Q: The target is a response regulator receiver protein from the Patescibacteria group.

Target sequence: MTKIVIIDDNEAILEAVKIALDGFGYEVLTSTKGEMFIPTIARIQPAVVLLDLLLSGEDGGEVAKALRKNNDTKNIPIILISADPSAEKIAKDSGIEGFLSKPFDLDRLLAVVDDCVCN

Starting minibinder sequence: GARERHAAQAELAEALLEVLRRTHRLAADPEITLETAEEADRQITARLAVLIDEIDRLGGQAEDPKERDNITTATDIYNEAAGLLRRFIERAQ

This is the structural model for those sequences.
């Protein structure tokens, strides 16, 4: 089963994404913490990390940079999640594999995840 | 005040999650009858109509970035539940 990590400090969104993806062949692992979860990400080697840019007490952009600096996680695709549309250009310019604008629906979530996992 | 708004926002998110959980359980049931699927569609659709109105009402009252984030989260859960219901109904037909 394909493993996906989602990092978001909002536990409701973590549960919603986990529920939504469950029926589509994904095992979703959730964390409210970014940098503290990187050793776990390195161990489980998910197919993609969904990373919210606004984390309580952390900057999601810095978590993305930390993932890129760690030899065990640097090749794992990242999808950035943000309500700020200007973040999409920044993600693209930084070589981030995908971007998911909030609010999003199931079809959009599936499309972005499937694109990263299959390519 | 703010306490009441935050509590209402949390209750909205929980209500939406319960709809999503229910829809997921129905979608996962291999023995569901067409009659049961049609009744569930009517009930969940009616519930989602109430909850989207609540999203709009509480969204109009949101005053700070955290409250706006809470409303965006509710909208995301609504969209997930509505999408899953649509796929469930399409499969049942």
């Amino acid at each position: 089963m394909t493993k996906i990590v989602i990092i978001d400090d909002n536990e409701a969104i973590l549960e919603a994404v986990k529920i939504a993806l469950d029926g589509f062949g994904y095992e979703v692992l959730t964390s409210t913490k970014g940098e503290m979860f990187i050793p776990t990400i390195a161990r489980i080697q998910p197919a993609v990390v969904l990373l919210d840019l606004l984390l309580s007490g952390e900057d999601g952009g810095e978590v993305a940079k930390a993932l890129r600096k760690n030899n065990d996680t640097k090749n794992i695709p990242i999808i950035l999640i943000s309500a700020d549309p200007s973040a999409e250009k920044i993600a693209k310019d930084s070589g981030i594999e995908g971007f998911l604008s909030k609010p999003f629906d199931l079809d959009r979530l599936l499309a972005v995840v499937d694109d990263c996992v299959c390519n | 005040g703010a306490r009441e708004r935050h509590a209402a926002q949390a209750e909205l998110a929980e209500a939406l999650l319960e709809v999503l959980r229910r829809t997921h359980r129905l979608a996962a049931d291999p023995e569901i009858t067409l009659e049961t699927a049609e009744e569930a569609d009517r009930q969940i659709t009616a519930r989602l109509a109430v909850l989207i109105d609540e999203i709009d009402r509480l969204g109009g009252q949101a005053e700070d970035p955290k409250e706006r984030d809470n409303i965006t989260t509710a909208t995301d859960i609504y969209n997930e539940a509505a999408g899953l219901l649509r796929r469930f109904i399409e499969r049942a037909q």

A: All structures and binding effects described here are computed predictions rather than measurements.

Q: With the starting binder as the template, what do L20F and L84M do together?

A: In binder helix 1, L20 rests against the target's A16 and I19, while L84 in helix 3 grazes target L106. The pair brings a large predicted loss, and the candidate has no reliable bound arrangement. Phenylalanine may crowd the target helix, but the effects of the two edits cannot be separated.

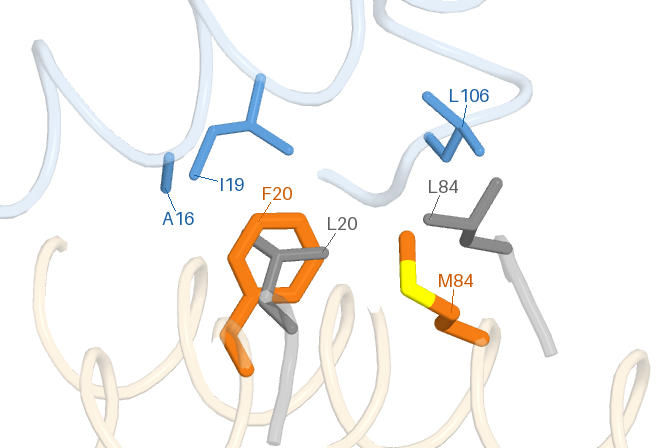
L20F and L84M beside target A16, I19 and L106, with old side chains in gray, new ones in orange and target residues in blue. Dashes in these pictures mark polar contacts in a single prediction; the description keeps to bonds found in a majority of the models.

Q: What about H24Y with R87Y?

A: H24 in helix 1 touches target I19 and hydrogen-bonds to D22; R87 in helix 3 lies against target F24 and forms a salt bridge with D107. This candidate ranks far worse than the template and cannot be placed with confidence. Added bulk or lost polar pairing at either site could be responsible.

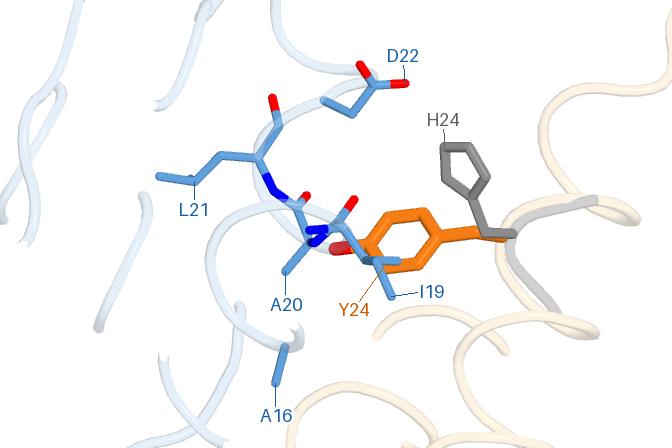
H24Y, overlaid on the template's pose, with target A16, I19, A20, L21 and D22.

Q: How does G83L fare?

A: G83 in helix 3 only just reaches target L106. The candidate scores far below the template, and its binding position is uncertain. Glycine has no side chain, so it probably allows a close approach that leucine obstructs.

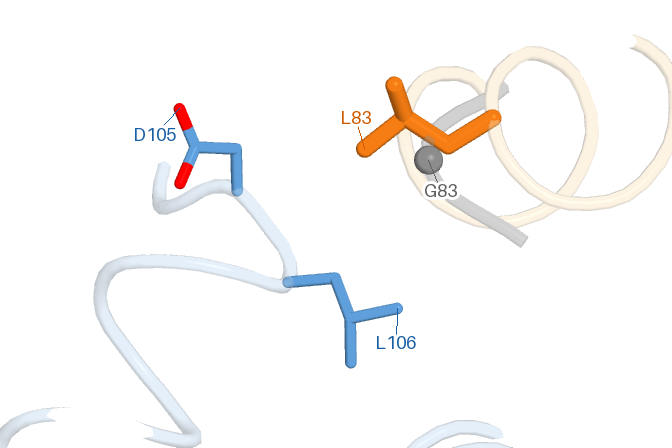
G83L with target D105 and L106.

Q: And L17R?

A: L17 in helix 1 nestles against the target's A12, E15 and A16. With arginine, the design is expected to be a much weaker binder. No dependable complex emerges, perhaps because a long, charged side chain suits the small nonpolar alanines poorly, even with a glutamate nearby.

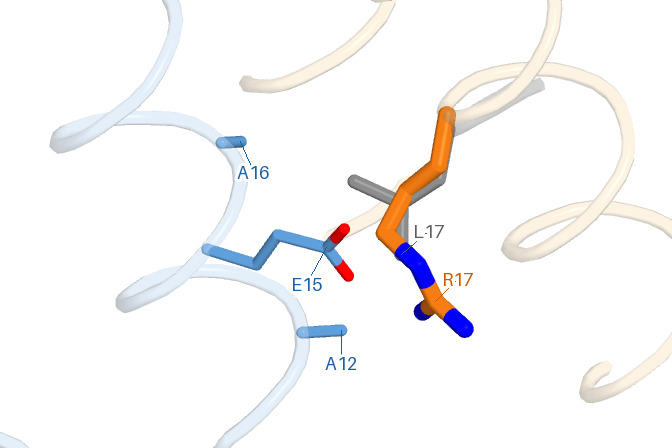
L17R with target A12, E15 and A16.

Q: What happens with A13I?

A: The binder's A13, in helix 1, has no consistent contact with the target. The edit gives a large predicted gain and enters the template. The isoleucine brushes target A12, while binder T73 and I77 lose packing against target N10 and A16, respectively. It may fill space at the interface edge, but these contacts hardly explain so large a gain.

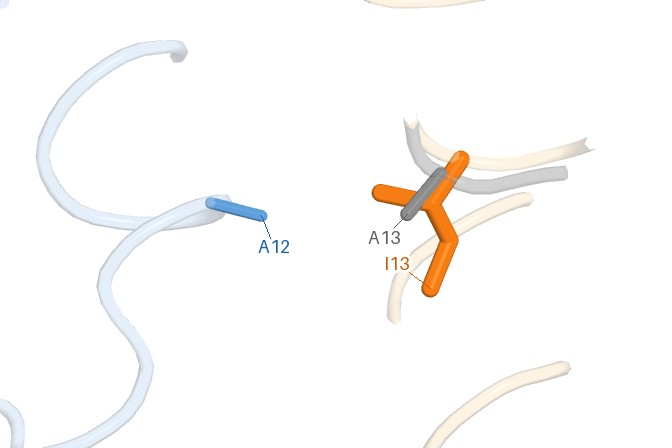
A13I with target A12.

Q: On that template, what does D76I do?

A: D76 in helix 3 sits against target I13, P103 and F104 and hydrogen-bonds to the F104 backbone. The candidate ranks worse, so aspartate stays. The binder shifts, bringing I76 against target A16, F104, D105 and L106, and binder R68 against target A83 and K102. Binder L20 leaves target A16 and binder H24 leaves target D22, which may outweigh the new contacts.

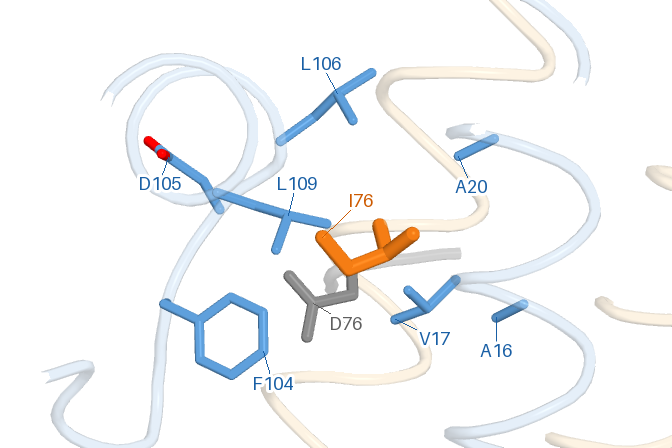
D76I, with the old binder overlaid on the new pose, near target A16, F104, D105 and L106.

Q: What is the effect of R86Y?

A: R86 in helix 3 forms a salt bridge with target D107. By the model, the candidate is less likely to bind. Tyrosine finds no lasting partner, binder L17 loses target E15, and binder L84 loses target F24 and L106. The missing charge pair is a plausible cause.

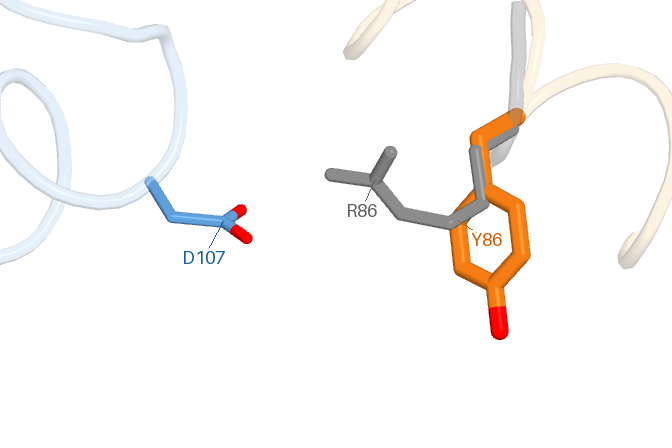
R86Y with target D107.

Q: How do R21K and R87V work together?

A: R21 in helix 1 pairs with the charge of target E15, and binder R87 contacts target F24 and D107. The combination scores below the template. K21 keeps its salt bridge and reaches target I19, while V87 retains only F24. Binder I77 regains target A16, but binder L84 loses target L106. Shortening either arginine could account for the loss.

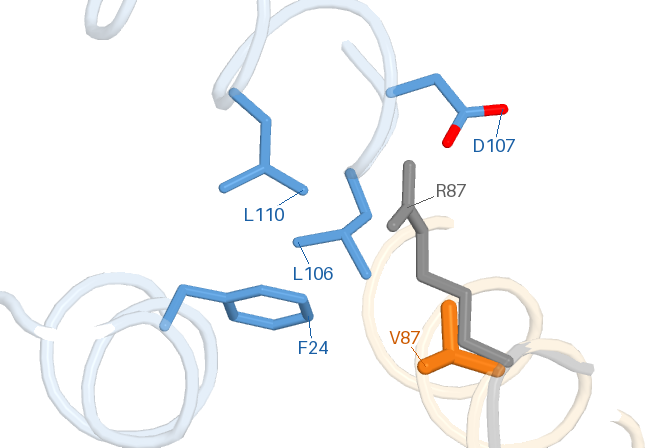
R87V with target F24, L106, D107 and L110.

Q: What about R86N?

A: This again replaces the binder arginine paired with target D107, and the predicted loss is large. Asparagine makes no stable target contact, and binder L84 slips off target L106. Both replacements suggest that the salt bridge matters, though the contacts do not explain why asparagine fares worse than tyrosine.

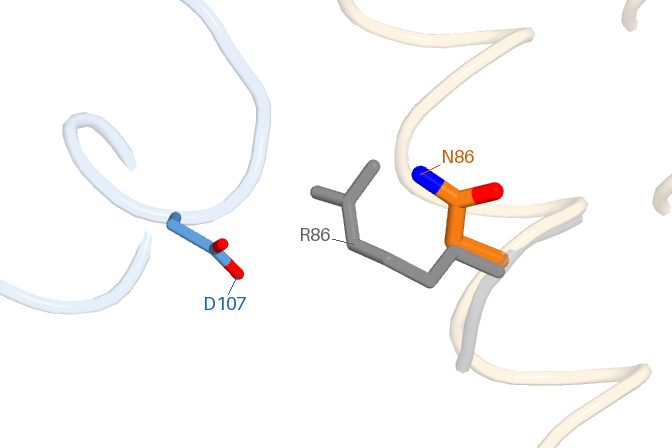
R86N with target D107.

Q: How does L20H compare with the template?

A: Binder L20 covers target A16 and I19. With histidine there, the candidate ranks far worse. H20 keeps both contacts, adds target A20 and hydrogen-bonds to the A16 backbone, while binder E80 gains target F104. Burying a polar ring on this nonpolar patch probably costs more than the additions repay.

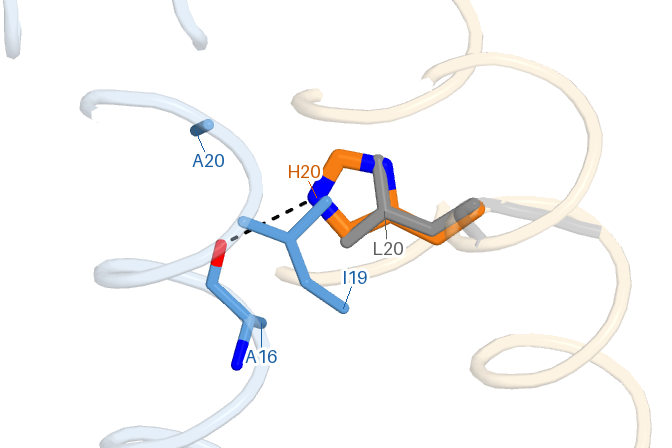
L20H with target A16, I19 and A20.

Q: And I52R with A92M?

A: Neither I52 in helix 2 nor A92 in helix 3 consistently touches the target. The candidate is expected to be a stronger binder, and both edits join the template. The new side chains also lack steady target contacts, and binder L84 loses target F24. The contacts do not explain the gain, and neither edit can be credited alone.

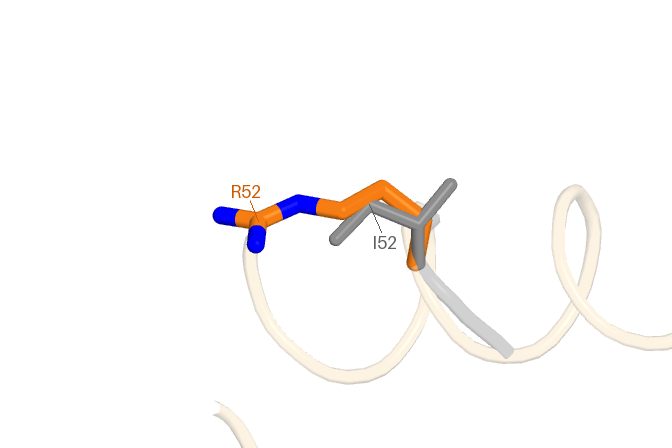
I52R, with no target residue near enough to draw.

Q: What does I77H do?

A: I77 in helix 3 lightly touches target A12 and A16. The model makes this candidate much less likely to bind and gives it no trustworthy placement. A polar ring may fit badly between the binder helix and those alanines, however light the original contact.

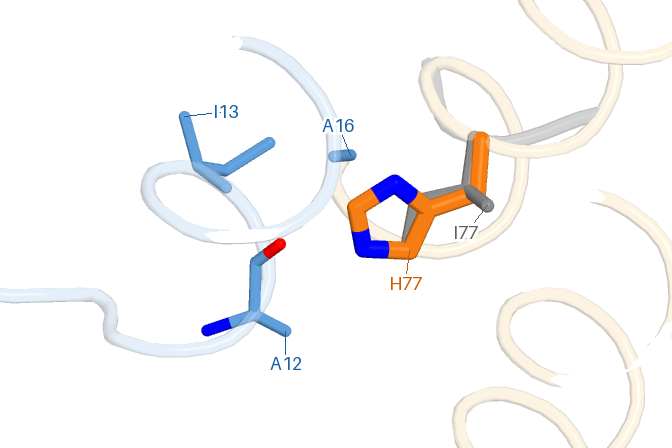
I77H, overlaid on the template's pose, with target A12, I13 and A16.

Q: How does T75D fare?

A: T75 in helix 3 leans on target P103. The edit is a predicted loss. Aspartate still touches the proline, so the likely cost is placing a charge against a nonpolar ring that offers it no partner.

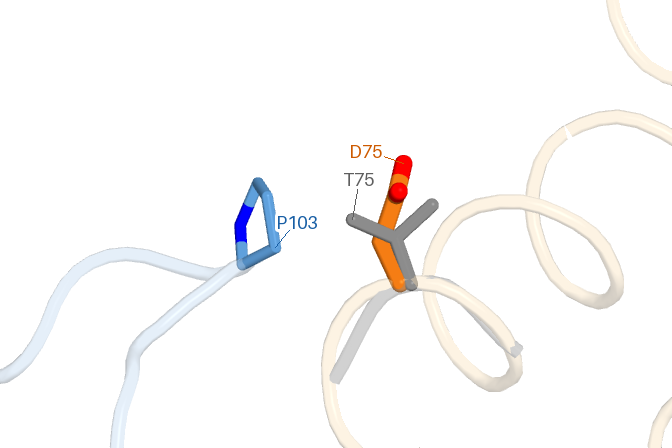
T75D with target P103.

Q: What about R21H together with D76Y?

A: Binder R21 makes the salt bridge to target E15, and binder D76 contacts target I13, P103 and F104, including the backbone hydrogen bond. The candidate scores far below the template. H21 hydrogen-bonds to E15 and touches target I19, while Y76 lies against target I13, A16, V17 and F104. Binder L17 loses target A16, and binder R87 loses target F24. The lost charge pair, tyrosine's bulk or both may be responsible.

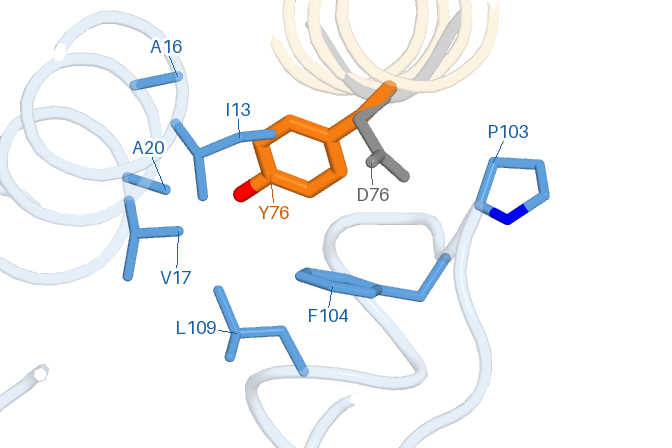
D76Y with target I13, A16, V17, P103 and F104.

Q: What does D76I do on the current template?

A: Binder D76 still meets target I13, P103 and F104 and bonds to the F104 backbone. This time the candidate ranks better and becomes the template. I76 gives up the hydrogen bond but keeps those neighbors and adds target K102, while binder N79 picks up a bond to the F104 backbone. Isoleucine plausibly suits this largely nonpolar site provided the binder stays in place. The earlier D76I candidate, which shifts, lacks only I52R and A92M, but how they influence the result is unclear.

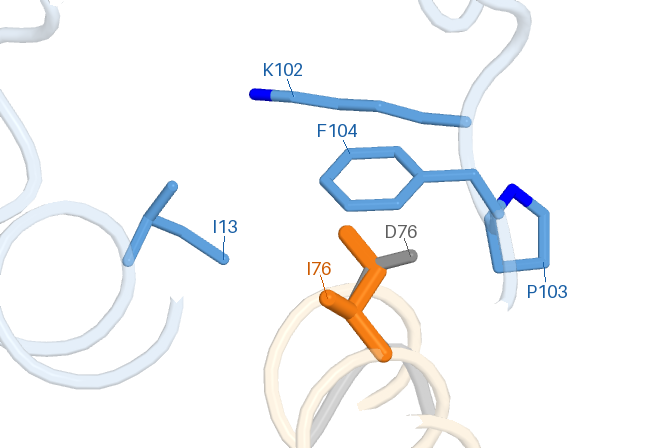
D76I with target I13, K102, P103 and F104.

Q: What happens with R87L?

A: Binder R87 lies against target F24 and pairs with D107. The candidate scores about level with the template, which keeps its arginine. Leucine holds on to F24 without the salt bridge, suggesting that nonpolar contact can be enough at this position.

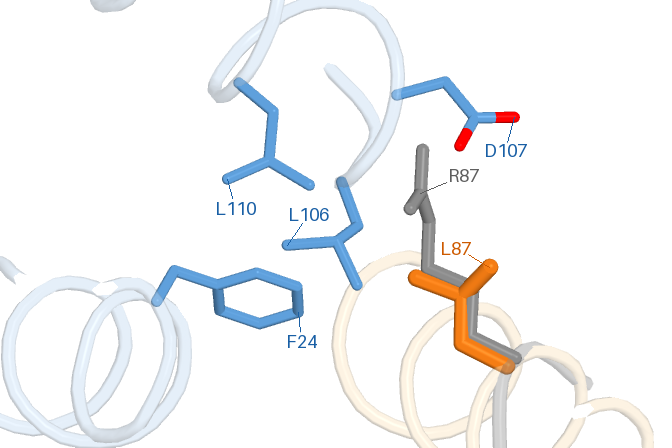
R87L with target F24, L106, D107 and L110.

Q: And I76H?

A: Binder I76 is surrounded by target I13, K102, P103 and F104. Histidine brings a large predicted loss. It hydrogen-bonds to the F104 backbone and keeps all those neighbors except K102, but binder N79 loses its own bond to that backbone. Binder L17 and H24 also lose packing on target A16 and D22, respectively. As may be true of tyrosine, a ring here seems to disturb the surrounding fit.

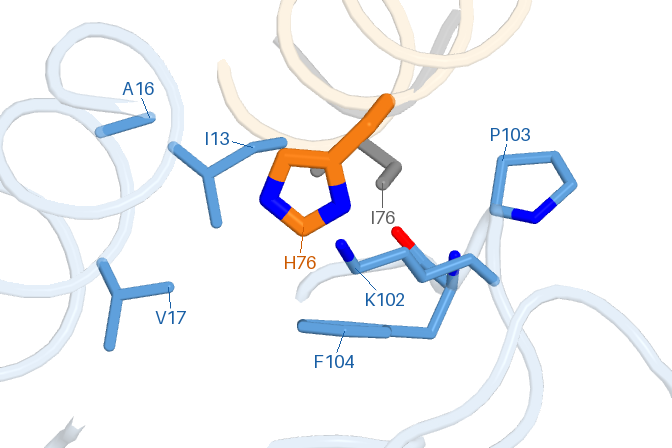
I76H with target I13, K102, P103 and F104.

Q: Which design ranks best overall?

A: It is the template carrying A13I, I52R, D76I and A92M. It is expected to be a much stronger binder than the start, and its interface is predicted with confidence.

Final sequence: GARERHAAQAELIEALLEVLRRTHRLAADPEITLETAEEADRQITARLAVLRDEIDRLGGQAEDPKERDNITTATIIYNEAAGLLRRFIERMQ

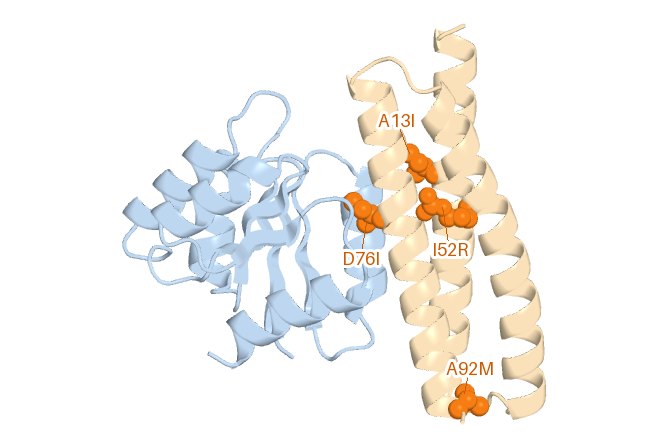
The final complex, with the target in pale blue, the binder in pale orange and side chains that differ from the start as orange spheres.

Q: What does this target want from a binder?

A: The predictions favor aliphatic side chains at the center of the interface, with polar partners around them. On binder helix 1, L17 and L20 cover the target's A12, A16 and I19, and isoleucine is preferred to alanine at binder position 13. Binder R21 and H24 pair with target E15 and D22, although neither is edited alone.

On helix 3, T72, T75 and I76 meet the target loop from K102 to F104, with isoleucine favored at 76 only alongside I52R and A92M. Binder T73 hydrogen-bonds to target N10, and binder N79 to the backbone of target F104. Arginine is favored at binder position 86, opposite target D107, whereas position 87 accepts either arginine or leucine against target F24.

The predictions argue against arginine at binder position 17, aspartate at 75, histidine at 20, 76 or 77, and leucine in place of G83. A new hydrogen bond does not appear to compensate for putting a polar ring where an aliphatic side chain already fits.